# Designing a minibinder for acetolactate synthase 2 small subunit

The target is acetolactate synthase 2 small subunit from Alteromonadaceae.

Target sequence: MQHSLTISTRQQADVLERVLRVTRHRGFLVQSMQIEQFNDQEQSGYRIELSVTSERPIEHLTNQLVKLFDVEQVQLTLLQAVASPKAAIA

Starting binder: SREAEIREAIAAGRLHLMEITLKAKDPESAEAKAIMRELRRIGRDIVKEDGRQVVVVTPVPAN

Co-folded model of the target and the binder:
Amino acid sequence: MQHSLTISTRQQADVLERVLRVTRHRGFLVQSMQIEQFNDQEQSGYRIELSVTSERPIEHLTNQLVKLFDVEQVQLTLLQAVASPKAAIA
Amino acid sequence: SREAEIREAIAAGRLHLMEITLKAKDPESAEAKAIMRELRRIGRDIVKEDGRQVVVVTPVPAN
Repeated sequence: MQHSLTISTRQQADVLERVLRVTRHRGFLVQSMQIEQFNDQEQSGYRIELSVTSERPIEHLTNQLVKLFDVEQVQLTLLQAVASPKAAIA
Repeated sequence: SREAEIREAIAAGRLHLMEITLKAKDPESAEAKAIMRELRRIGRDIVKEDGRQVVVVTPVPAN
């Protein structure tokens, strides 16, 4: 089963490696990772879009990611829950 | 070739392909280069790279 996550982090050394290591250690395969830097006047950080696959519940990953000190937010991309108003018949 | 062997291993489920893209305005900046260096450290077998993307293969875990 495939899930997409949006992860917001502070800019810290090795945060990208740490996110990937936790992800793989919990038994999730990373299909793709997109990283965007943002820089507000007072704070720099990363917005990470992670696409993963696993037979395990996604909570096994999100619960671990939110425990990282440099991770500020983890969100599931709700579009995969078929909440989209898109017409599937067309 | 090495590329053909990797592709066959992915199709057989022995390797997993991971695409990592850095969406940087300036991929030549010191910060962007540091990020790419960290990404190369994570991957053992990089099959493609440029200033913004690293494509890595990793062994598929048994579980």

Every structure and binding outcome here comes from computation, not measurement.

## L17M/L39I

L17M/L39I leaves predicted binding about as it is. Binder strand position 17 only grazes target V30 and Q31 with either side chain. In the binder's helix, isoleucine at 39 rests against target I35 as leucine does, which suggests a conservative swap. The starting binder remains the parent sequence.

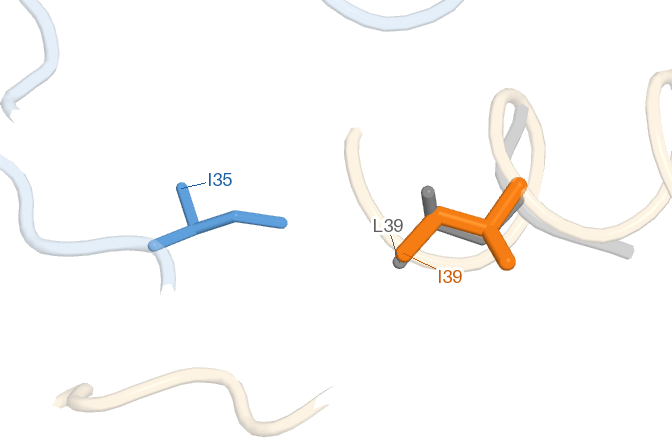
L39I beside target I35, with the old side chain in gray, the new one in orange and target residues in blue. The close-ups each come from a single predicted structure, whose polar contacts are dashed; the discussion ignores those that don't recur across predictions.

## H16R/E31S

The H16R/E31S variant, modelled with the target, is seemingly a weaker binder. In the parent sequence, H16 lies against target L29, V30 and Q31 and hydrogen-bonds to the V30 backbone, while E31 hydrogen-bonds to target Q37. The variant cannot be placed reliably, so its new contacts are unknown.

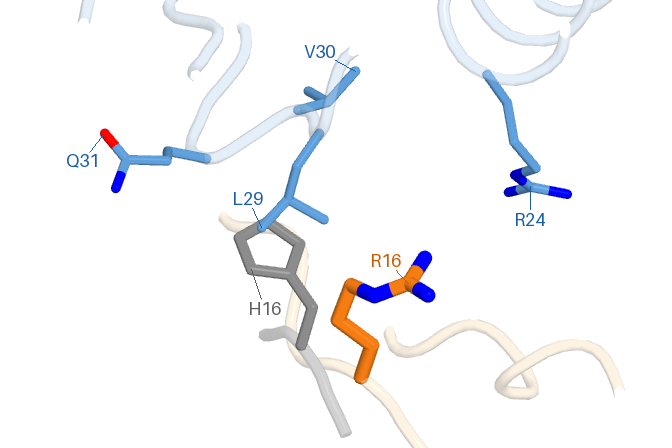
H16R with target R24, L29, V30 and Q31.

## K23I/V60S

Under K23I/V60S, interaction with the target is predicted to be disfavoured. Binder I23 keeps the backbone hydrogen bond to target I35, but its hydrocarbon side chain cannot replace lysine's bond to target Q34. Binder position 60 also loses a faint contact with target L29. Either loss may contribute.

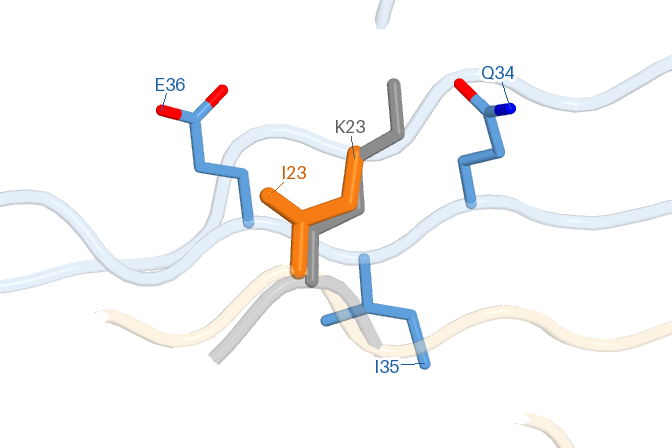
K23I with target Q34, I35 and E36.

## M18T/E31T

The computed verdict on M18T/E31T is greatly improved binding. Binder T18 sits against target V30 as methionine does, and its hydroxyl adds a hydrogen bond to that residue's backbone. Binder T31 gives up glutamate's bond to target Q37. Elsewhere, binder T21 gains packing against target Q34, and binder L39 against target L16. Neither change can be credited alone, and both enter the new parent sequence.

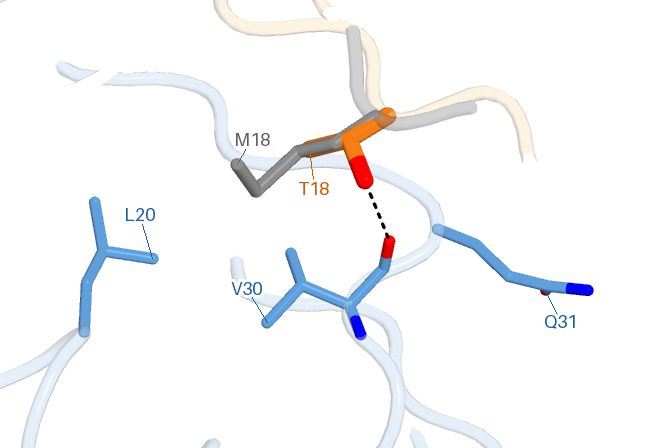
M18T with target L20, V30 and Q31.

## L17I/T18G/L39M/Q53A

With L17I/T18G/L39M/Q53A, the binder's predicted hold loosens sharply, and no reliable binding arrangement emerges. Glycine at 18 removes the side chain that bonds to target V30 and may destabilize the strand. Methionine at 39 replaces a leucine fitted against target L16 and I35. The effects of the four changes cannot be separated.

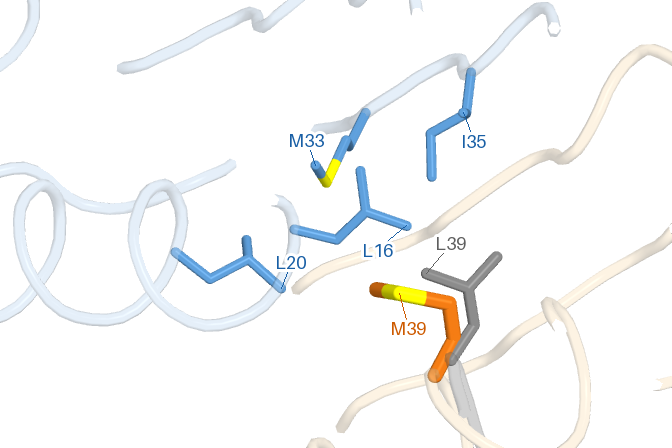
L39M with target L16, L20, M33 and I35.

## H16F/A30P

H16F/A30P does little to predicted binding. The phenyl ring at binder position 16 extends contact from target L29 to V30 and Q31, without evident benefit. Binder position 30 has no stable contact as alanine or proline. The parent sequence stays as it is.

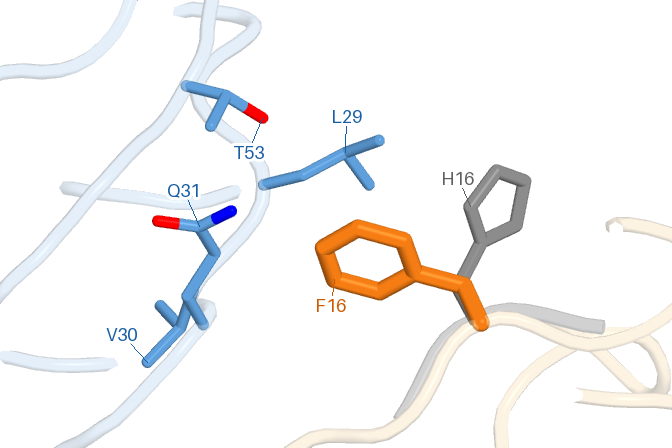
H16F with target L29, V30, Q31 and T53.

## I20M/R41E

Modelled in the complex, the I20M/R41E variant appears to bind more weakly. Binder M20 makes fuller contact with target M33 than isoleucine does, but R41E removes salt bridges to target D14 and E17. Reversing a positive charge beside this acidic patch plausibly costs more than any packing gained.

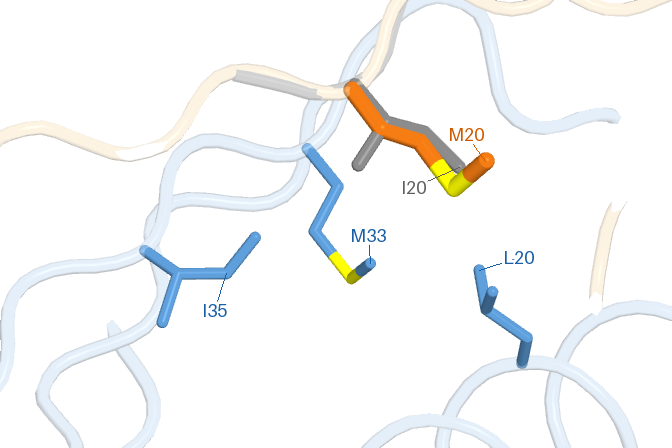
I20M with target L20, M33 and I35.

## E19S/E38L/R41K/E49D

Under E19S/E38L/R41K/E49D, binding is expected to be strongly disfavoured. Binder S19 keeps its backbone bonds and adds contact with target S32, while E38L removes a negative charge near target D14. However, R41K loses the salt bridges to target D14 and E17, and E49D loses the one to target R24. Both preserve charge, so side-chain reach and shape probably matter too.

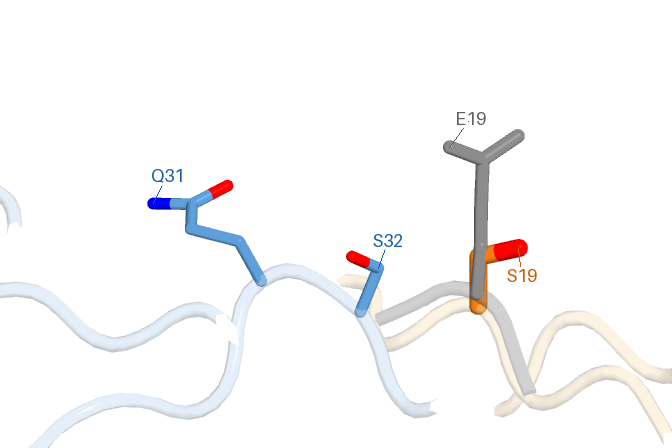
E19S with target Q31 and S32.

## H16F/P59V

The predicted verdict on H16F/P59V is essentially unchanged binding. Either ring at binder position 16 leans on target L29, and position 59 makes no lasting contact before or after, consistent with a neutral result.

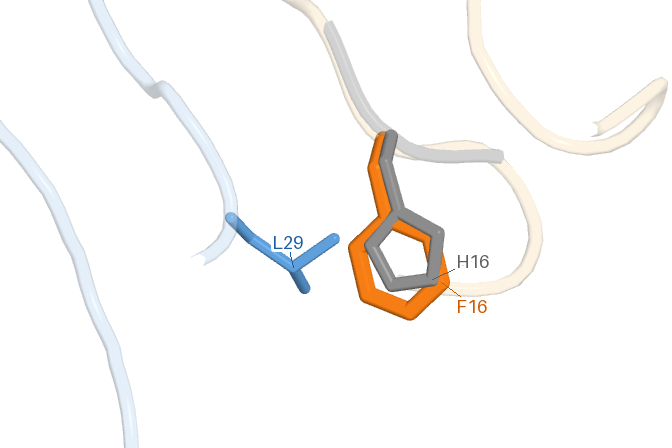
H16F with target L29.

## K23V/L39N

With K23V/L39N, the modelled hold on the target becomes much looser, and the binder's placement is uncertain. Valine cannot reproduce the side-chain hydrogen bond from binder K23 to target Q34. Asparagine puts a polar amide where binder L39 meets the hydrophobic target residues L16 and I35, a likely mismatch.

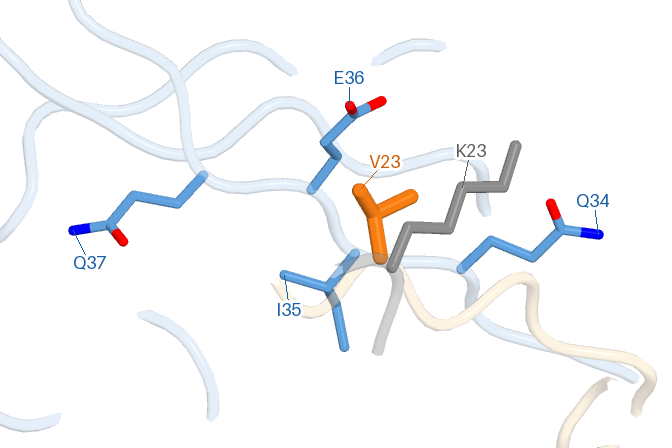
K23V, with the variant laid onto the parent sequence's pose, beside target Q34, I35, E36 and Q37.

## L17Q/L22I

What L17Q/L22I does to predicted binding is weaken it greatly. Binder position 17 stays marginal to the interface, while I22 only brushes target I35, against which leucine packs. Branching nearer the backbone may spoil that fit, though glutamine could also contribute. Binder L39 and I46 lose their respective packing against target L16 and R24.

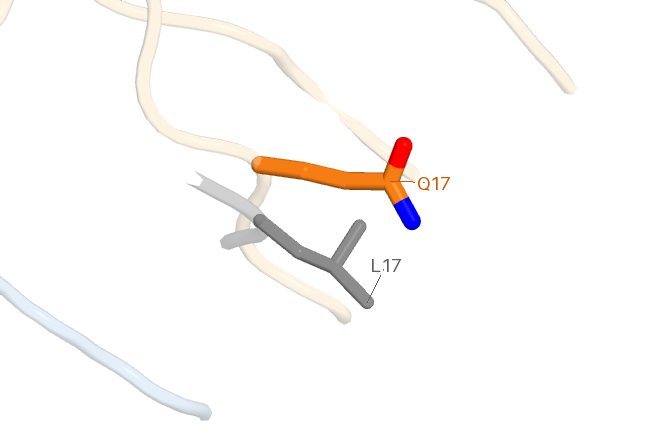
L17Q, with no target residue near enough to be drawn.

## E19T/I46Y

The modelled E19T/I46Y variant is seemingly a weaker binder. Binder T19 retains the backbone bonds to target Q31 and M33. Binder Y46 keeps isoleucine's contact with target R24, adds a hydrogen bond there and reaches target L20. These gains do not explain the result, although binder L39 does lose its packing against target L16.

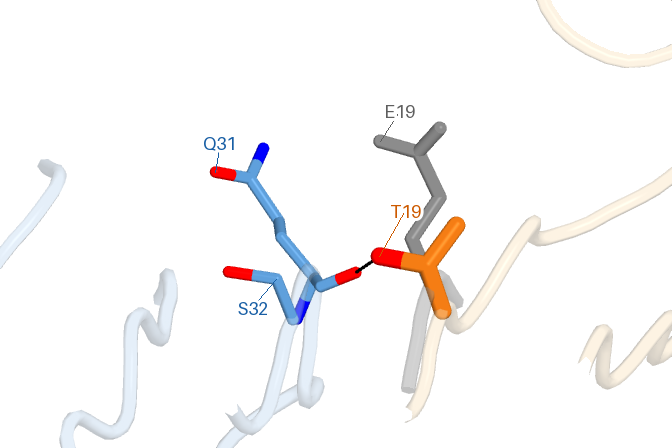
E19T with target Q31 and S32.

## H16F/T18M/A30P/G51P

Under H16F/T18M/A30P/G51P, interaction with the target is predicted to be favoured, and this variant becomes the parent sequence. Binder F16 stays against target L29, and the restored M18 contacts target V30 without threonine's hydrogen bond. Neither proline engages the target steadily, so contacts do not explain the gain. Since H16F/A30P is neutral on its own, T18M, loop stiffening by G51P or the combination may be responsible.

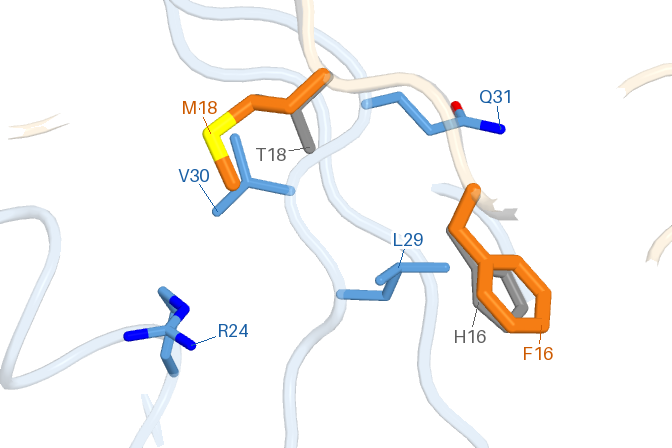
T18M and H16F with target R24, L29, V30 and Q31.

## F16Q/P51G

The computed verdict on F16Q/P51G is greatly reduced binding. Binder Q16 still touches target L29 and adds a hydrogen bond to the target V30 backbone. However, target R24 loses both its packing with binder I46 and its salt bridge with binder E49. A flexible glycine at 51 may unsettle that end of the helix, though its effect is not isolated.

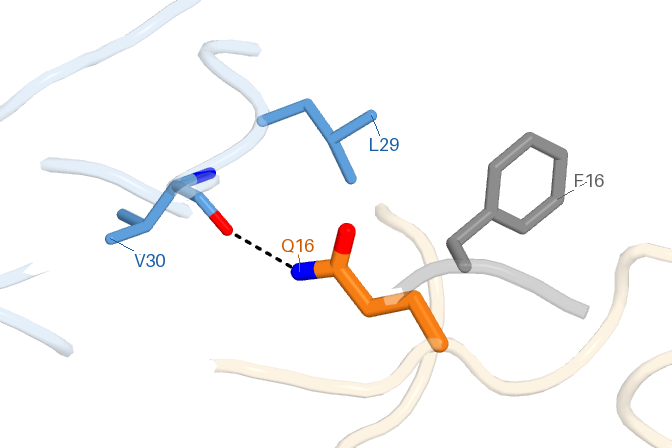
F16Q with target L29 and V30.

## E19Q/T31D/L39I/I46Q

With E19Q/T31D/L39I/I46Q, the binder's predicted hold loosens. Binder Q19 preserves the backbone pairing, and D31 loses a slight contact with target Q37. Binder I39 reaches target I35 but no longer L16, while binder position 46 shifts from target R24 to L20. Poorer seating of the helix is a possible cause.

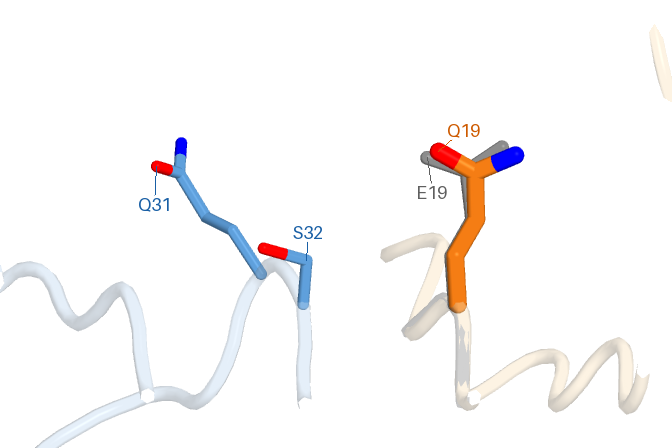
E19Q with target Q31 and S32.

## F16I/L17M/I20F/L22A

F16I/L17M/I20F/L22A weakens predicted binding. Binder positions 16 and 17 keep their contacts, and the larger F20 presses against target L20 and M33, which isoleucine only skims. Binder A22 gives up most of leucine's contact with target I35, a loss that extra bulk nearby may not make up for.

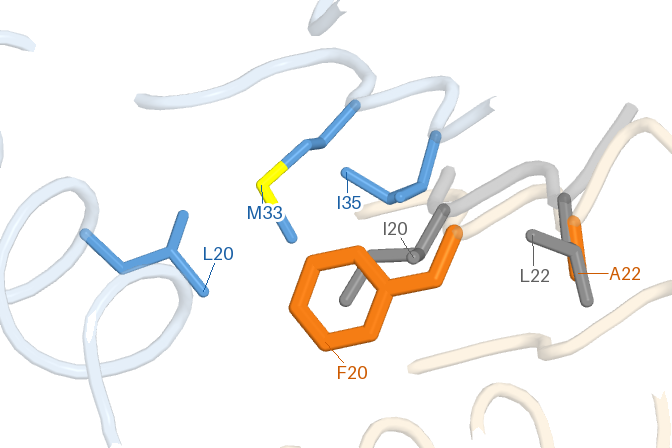
I20F and L22A, with the old binder laid onto the new pose, beside target L20, M33 and I35.

## T21S/A62H

The T21S/A62H variant, modelled with the target, is seemingly no different as a binder. Binder S21 keeps the backbone bonds to target M33 and I35 but loses packing against Q34. Binder H62 turns a glancing contact with target E36 into packing and a hydrogen bond. The effects may cancel or both be small, and neither change is kept.

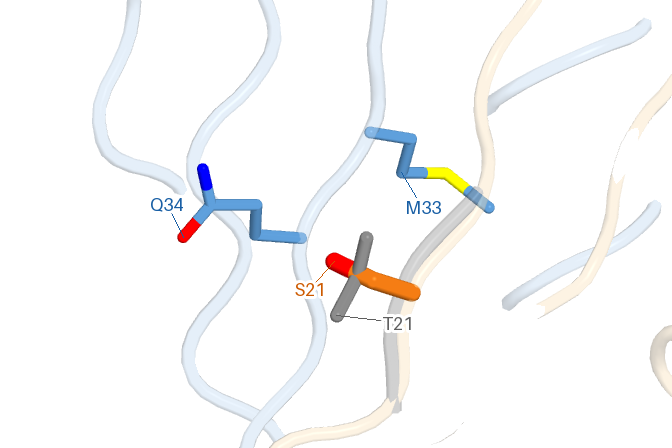
T21S with target M33 and Q34.

## H16F/A30P/E31T/G51P relative to the start

The best design overall carries these four net changes. It is predicted to bind far better than the starting binder, with a confidently modelled interface.

Final binder: SREAEIREAIAAGRLFLMEITLKAKDPESPTAKAIMRELRRIGRDIVKEDPRQVVVVTPVPAN

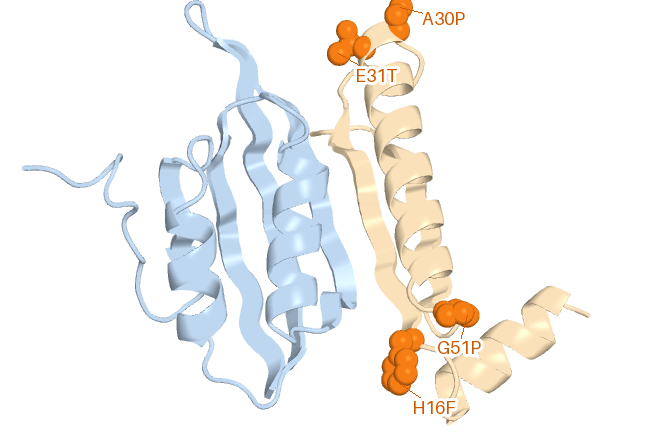
The whole final complex, with the target in pale blue, the binder in pale orange and side chains that differ from the start as orange spheres.

## What this target wants from a binder

The predictions favour a binder strand paired with the target's strand, through backbone bonds from binder positions 19, 21 and 23 to target Q31, M33 and I35. Along it, they favour a ring at 16 against target L29, methionine or threonine at 18 against target V30, leucine at 22 against target I35 and lysine at 23 beside target E36.

On the binder's helix, they favour hydrophobic side chains flanked by long charged ones. Binder I35 meets target Y46, binder L39 spans target L16 and I35, and binder I42 lies against target L16 and E17. Binder R41 pairs with target E17, while binder I46 and E49 hold target R24. Threonine at 31 and proline at 51 accompany predicted gains despite little or no target contact, though neither is tested alone.

The predictions argue against shortening or reversing the salt-bridging side chains, replacing binder L22 or K23, and putting glycine at 18 or a polar residue at 39, although all this evidence comes from combined changes. Extra contacts alone are a poor guide: added packing against target L20 or M33 repeatedly appears in variants predicted to bind more weakly.